# Side-chain edits in a minibinder against ClpS

A binder for this site on ClpS, the ATP-dependent Clp protease adaptor from a Bacteroidota bacterium, faces a mixed surface where aromatic rings lie beside acidic and other polar groups. It has to cover the rings without stranding those groups away from water or a partner.

Target sequence: MNADYINNPKMDEASSKRGGLNKFLILHNDDFHTFDYVVDALVEVCNHDSAQAEQCAYIAHYKGKCDIKKGRFDKLNVMKQELLEKELIVTIE

Starting binder sequence: QPLEFEPVVVEPDDSLETLRAKAAEIIELLAPYLSPEILEKLRAFAASTADDERKLARFVNVYNAILQMLAEDPDEDIDEAVESWIEYYLRQ

Predicted complex (target, then binder):
Amino acid sequence: MNADYINNPKMDEASSKRGGLNKFLILHNDDFHTFDYVVDALVEVCNHDSAQAEQCAYIAHYKGKCDIKKGRFDKLNVMKQELLEKELIVTIE
Amino acid sequence: QPLEFEPVVVEPDDSLETLRAKAAEIIELLAPYLSPEILEKLRAFAASTADDERKLARFVNVYNAILQMLAEDPDEDIDEAVESWIEYYLRQ
Repeated sequence: MNADYINNPKMDEASSKRGGLNKFLILHNDDFHTFDYVVDALVEVCNHDSAQAEQCAYIAHYKGKCDIKKGRFDKLNVMKQELLEKELIVTIE
Repeated sequence: QPLEFEPVVVEPDDSLETLRAKAAEIIELLAPYLSPEILEKLRAFAASTADDERKLARFVNVYNAILQMLAEDPDEDIDEAVESWIEYYLRQ
């Protein structure tokens, strides 16, 4: 059975392969910032294109949170600190 | 067969007129599934963006995200999803 990523292939959640354990940078809803502010922050900090940033901002608003980046902790933590400086609510999980 | 909500793709070089047509297509795709009150809000919202290419492209992109979300959870309340986006976009 090739069960890789069939049901929930949360990247590297079970184990790391080559040198890195993938984490998720999570944007949480806030009742403070405008849609445009959040979109611009995601483009600037996470290198999203406009469509991806718009989708993530909306999903975080409507569903409460959105995975905005996958990667190694040290790279995600740089993005997290930049987003925190912009007063967005972000976690790494 | 195909989803009742078909995605609408924004191309980098879409003209203002093309984007208006895409927004109108989205409204017609959603119309049978929206309450009359939400549909009226959506039409007014789309009209408020009609002269701005960036706003029209965004209109299309966010509604594609809504369509994808509904495909993953068909029990999601489409009226609430659409109203939530309109309110979020209009938050200043």

The 92-residue binder meets the site mainly through helices 3 and 4. All structures and binding outcomes here are computed predictions, with no experimental measurements behind them. Every edit is made in the binder and compared with the working design, the best one up to that point.

## 1. Y88F

Y88, in helix 4, rests against target F35, Y58 and H61. With phenylalanine, predicted affinity is essentially unchanged, and the edit is not adopted. F88 keeps these contacts and adds target T34, suggesting that the hydroxyl is dispensable.

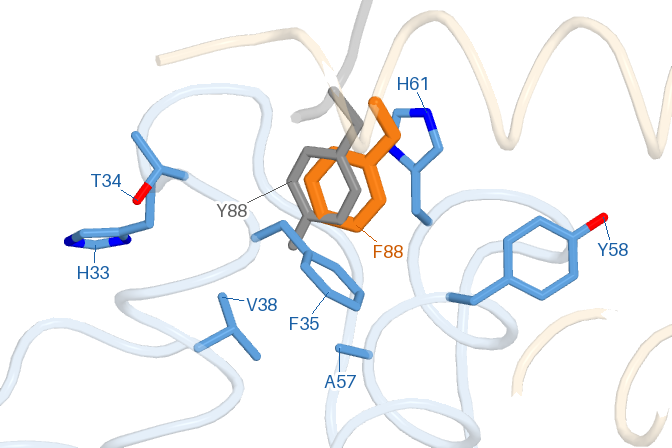
Y88F near target F35, Y58 and H61, with the old side chain gray, the new one orange and target residues blue. These views use one predicted model apiece and draw its polar contacts as dashes; the description keeps to bonds found in a majority of the models.

## 2. E76Y

Loop residue E76 lies against target Y62, hydrogen-bonds to it and forms a salt bridge with target K63. The tyrosine design underperforms in silico and is discarded. No reliable pose emerges; lost charge pairing or a poorly accommodated ring could be responsible.

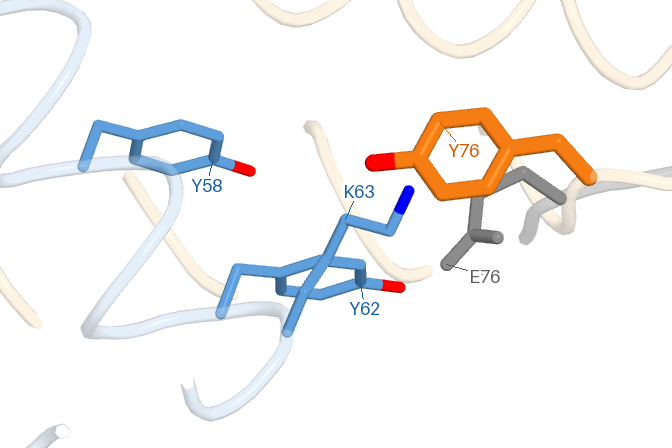
E76Y with target Y58, Y62 and K63.

## 3. E80D

E80, in helix 4, touches target Y62. Predicted binding is stronger with aspartate, and E80D enters the working design. D80 touches the same ring, so the contacts leave the gain unexplained, although a shorter acid may have less flexibility to lose on binding.

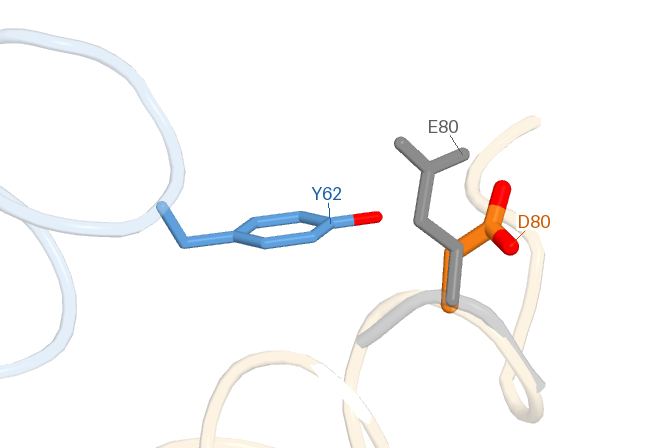
E80D beside target Y62.

## 4. S84G

S84, in helix 4, hydrogen-bonds to target H61 and contacts target Y62. Glycine leaves predicted affinity about level, so serine stays. G84 only grazes H61, which implies that the serine's hydrogen bond contributes little overall.

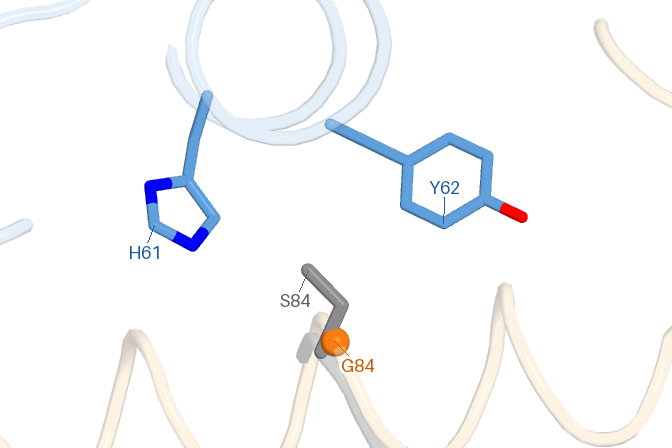
S84G with target H61 and Y62.

## 5. R58H

From helix 3, binder R58 forms salt bridges with target D36, D40 and E54 and lies against target F35 and V39. Predicted affinity decreases with histidine, and arginine is retained. H58 still touches F35 and hydrogen-bonds to D36 and E54, while binder R54 gains contact with D36, but the position's salt bridges disappear. A short, mostly neutral ring probably serves this acidic patch less well than a long cation.

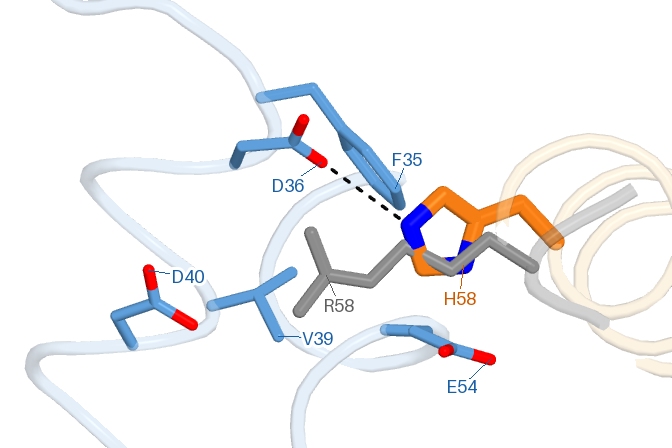
R58H among target F35, D36, V39, D40 and E54.

## 6. Y88T

In the working design, Y88 contacts target F35, A57 and H61. The threonine design performs comparably in silico and is not taken forward. T88 still reaches F35 and H61, though binder Y89 loses contact with F35. A ring appears optional here, perhaps because threonine's methyl group supplies enough nonpolar surface.

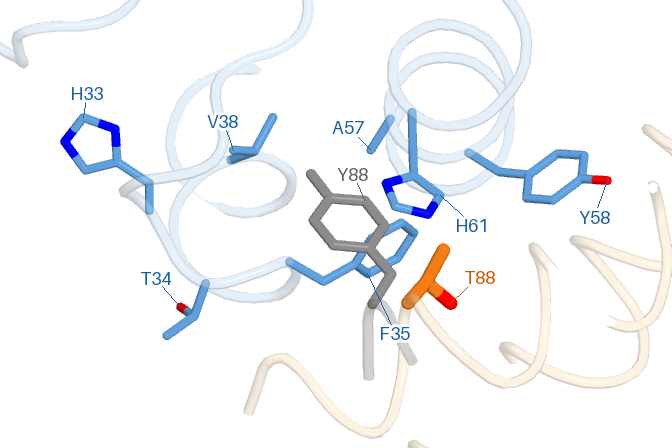
Y88T near target F35, A57 and H61.

## 7. A81F

A81, in helix 4, sits against target Y62 and makes a backbone hydrogen bond with target Y58. Predicted binding is far weaker with phenylalanine, so alanine remains. The complex has no dependable pose, plausibly because a large ring cannot fit where the helix approaches these tyrosines so closely.

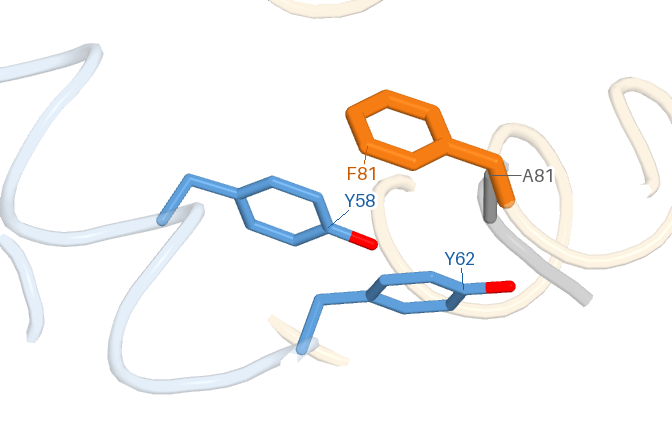
A81F with target Y58 and Y62.

## 8. A65D

A65, in helix 3, lies against target Q55. Aspartate makes predicted affinity decrease sharply and is rejected. The binder cannot be placed with confidence; the likely problem is a carboxylate stripped of water in a tight space with no compensating charge.

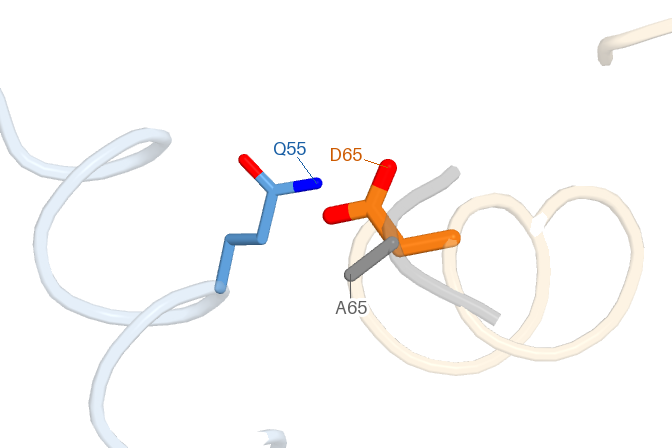
A65D beside target Q55.

## 9. I66P

I66, also in helix 3, contacts target Y58. The proline design underperforms in silico and is dropped. P66 still touches Y58, but other contacts rearrange: binder A65 moves from target Q55 to Y58, binder W85 and Y88 gain interactions with target F35, and binder R54 and E76 lose their salt bridge to target D40 and packing against target Y62, respectively. Proline lacks a backbone NH and may distort the helix.

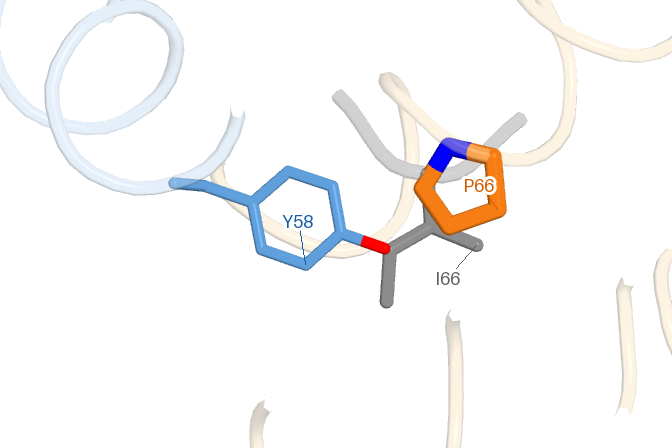
I66P beside target Y58.

## 10. V82K

V82, in helix 4, has no persistent contact with the target. With lysine, predicted binding is much weaker, and valine is kept. No trustworthy pose results. Interface contacts cannot explain this, but a charge here may disrupt the binder's own hydrophobic packing.

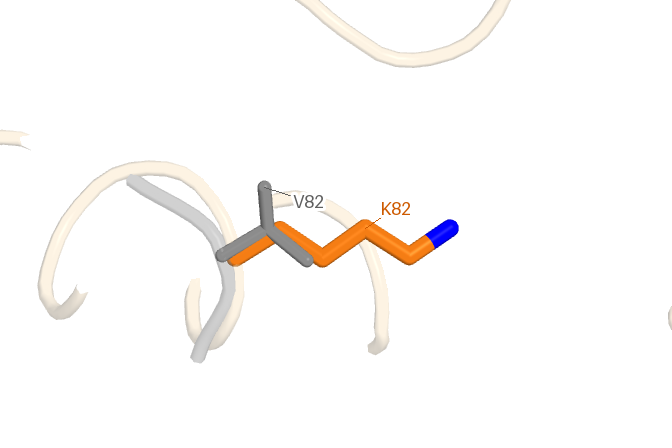
V82K, with no target residue near enough to draw.

## 11. Y88N

Asparagine replaces the tyrosine that touches target F35, A57 and H61. Predicted affinity decreases, so Y88 stays. N88 contacts F35 and H61, just as the tolerated threonine does. The difference may therefore be chemical, with a polar amide offering these rings less nonpolar surface.

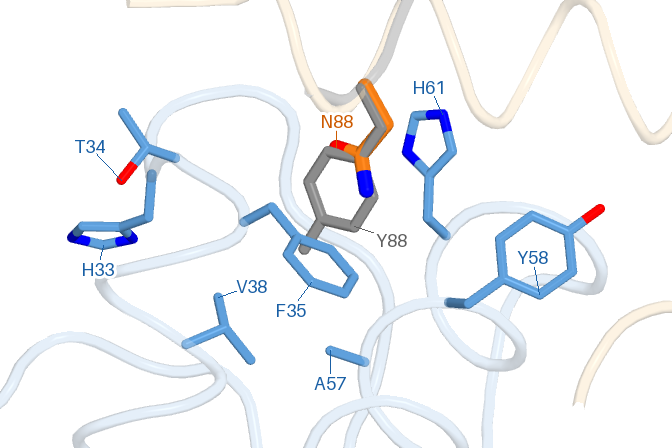
Y88N near target F35, A57 and H61.

## 12. A57V

Binder A57, in helix 3, only brushes target E54. Predicted binding is weaker with valine, which is not retained. V57 makes the same marginal contact, leaving no clear interface explanation; valine's lower helix propensity is one possibility.

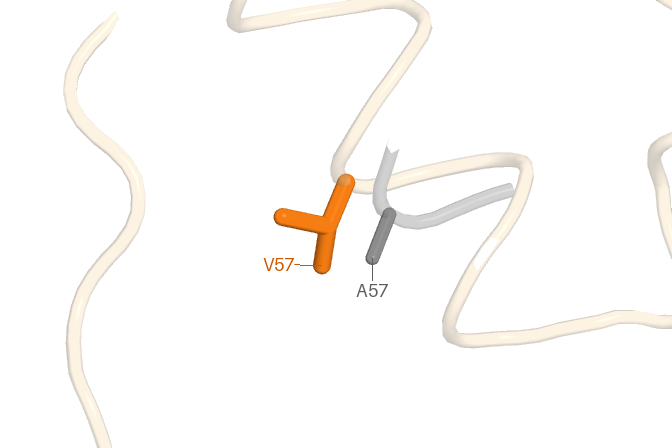
A57V, with no target residue in drawing range.

## 13. Y88E

Glutamate takes the place of Y88, which rests on target F35, A57 and H61. This design underperforms severely in silico and is set aside. Its pose is uncertain. Given the results with phenylalanine, threonine and asparagine, the patch seems to prefer some nonpolar character and to tolerate an acid least.

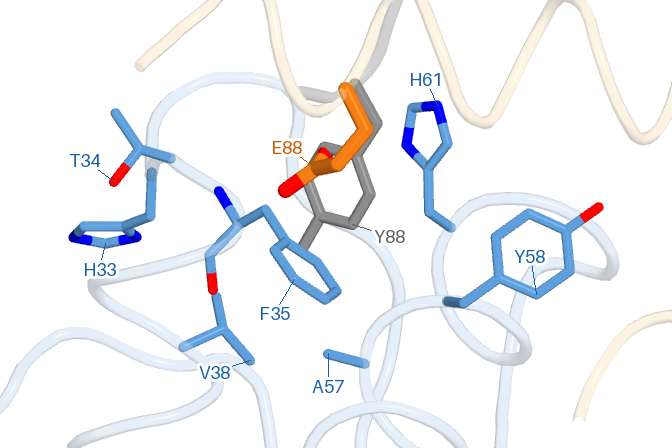
Y88E overlaid on the working design's pose, near target F35, A57 and H61.

## 14. E76L

Leucine replaces the loop glutamate that hydrogen-bonds to target Y62 and pairs with target K63. Predicted affinity increases, and E76L joins E80D in the working design. L76 scarcely reaches Y62, but binder D80 now hydrogen-bonds to that tyrosine, and binder A65 gains contacts with target Y58 and I59. The benefit may come from this resettling. The salt bridge is evidently dispensable, so its loss alone is unlikely to explain the E76Y result.

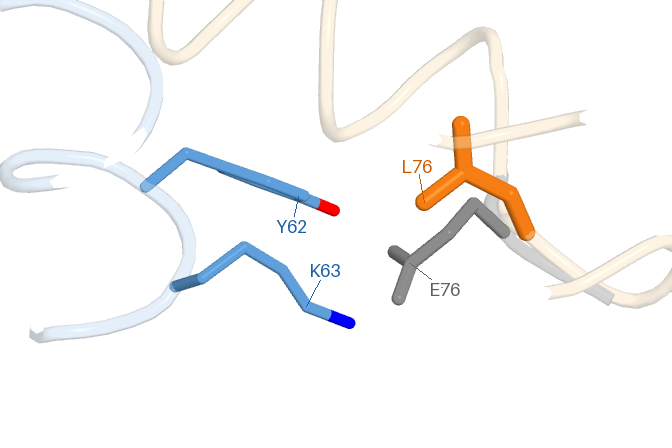
E76L with target Y62 and K63.

## 15. Y63M

Binder Y63, in helix 3, makes no steady target contact. The methionine design outperforms the working design in silico and replaces it. M63 also stays off the target. Binder W85 gains contact with target F35, while binder A65 and Y88 lose target Y58 and binder M69 loses target I59. These mixed changes do not explain the gain, which may arise from repacking within the binder.

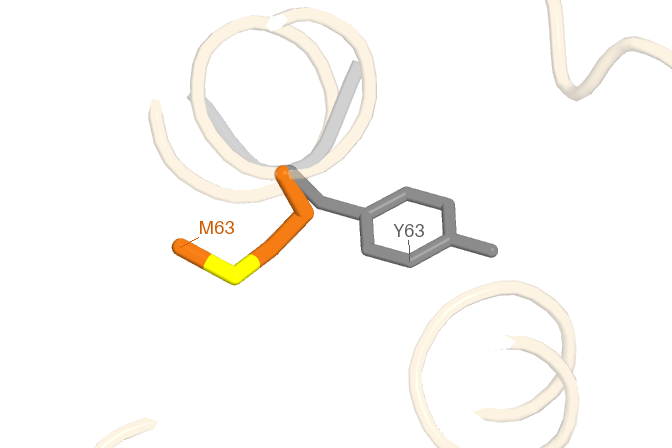
Y63M, with no target residue close enough to show.

## 16. A81P

Proline replaces the alanine that touches target Y62 and hydrogen-bonds through its backbone to target Y58. Predicted affinity decreases steeply, and A81 is preserved. No convincing pose is found. Alongside A81F, this suggests that the position needs both a small side chain and an undisturbed helical backbone.

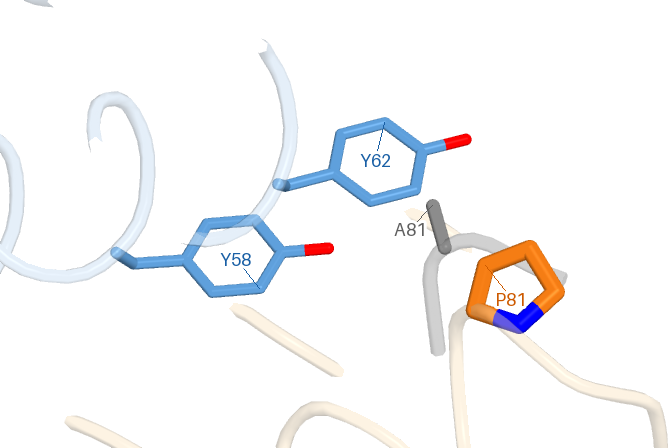
A81P with target Y58 and Y62.

## 17. Q92K

The C-terminal Q92 contacts target T34 and F35 and hydrogen-bonds to the F35 backbone. Predicted binding is stronger with lysine, and Q92K is carried forward. K92 only skims T34, while binder V62, Y88 and R91 gain contacts with target F35, T34 and D31, respectively. Releasing the terminus may let these residues settle. Positive charge could also suit the acidic surroundings, although K92 forms no salt bridge.

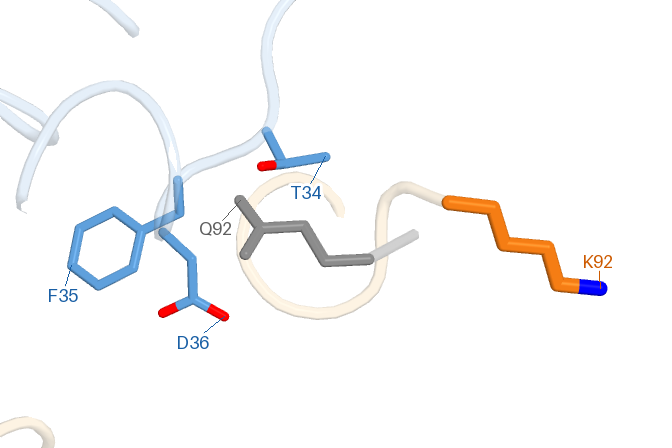
Q92K near target T34, F35 and D36.

## 18. S84H

Histidine replaces the serine that hydrogen-bonds to target H61 and touches target Y62. The design underperforms by a wide margin in silico, so S84 remains. H84 contacts both rings without the hydrogen bond, and binder Y88 loses target T34. Since glycine gives up that bond at no evident cost, crowding is the likelier cause.

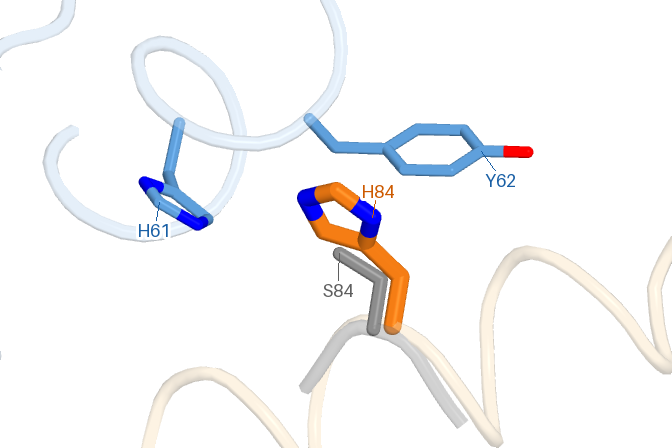
S84H with target H61 and Y62.

## The final design and what this target favors

The best design overall is Y63M/E76L/E80D/Q92K. Its predicted binding is far stronger than that of the starting binder, and its interface is modelled with confidence.

Final binder sequence: QPLEFEPVVVEPDDSLETLRAKAAEIIELLAPYLSPEILEKLRAFAASTADDERKLARFVNVMNAILQMLAEDPDLDIDDAVESWIEYYLRK

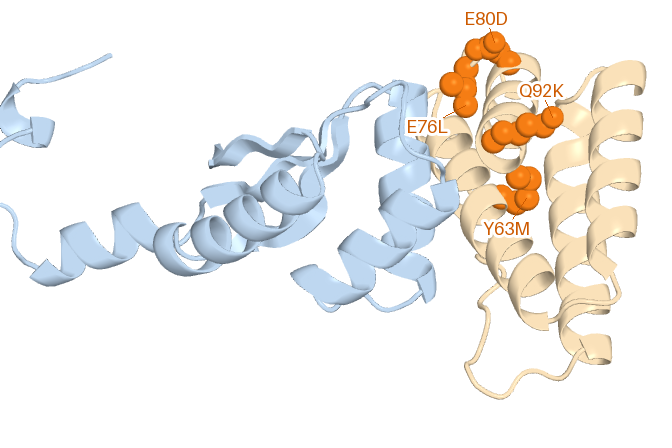
The final complex, with the target pale blue, the binder pale orange and side chains that differ from the start as orange spheres.

The predictions favor nonpolar coverage of the target's rings. Binder V62, I66, M69 and W85 surround target Y58, while binder V62 and Y88 cover target F35; of these, only positions 66 and 88 are tested. Position 88 accepts tyrosine, phenylalanine or threonine, but disfavors asparagine and especially glutamate. Along the acidic edge, the favored partner is a long cation, with binder R58 pairing with target D36 and E54, and binder R54 with target D40.

Where the helices approach closely, small residues are preferred: alanine at binder positions 65 and 81, and serine or glycine at 84. Near target Y62, the predictions favor binder D80 and L76, and away from the main contacts, binder M63 and K92. They argue against rings at binder positions 76, 81 and 84, an acid at 65, proline at 66 or 81, valine at 57 and lysine at 82. Across this surface, fit and intact helices appear to matter more than preserving every polar contact.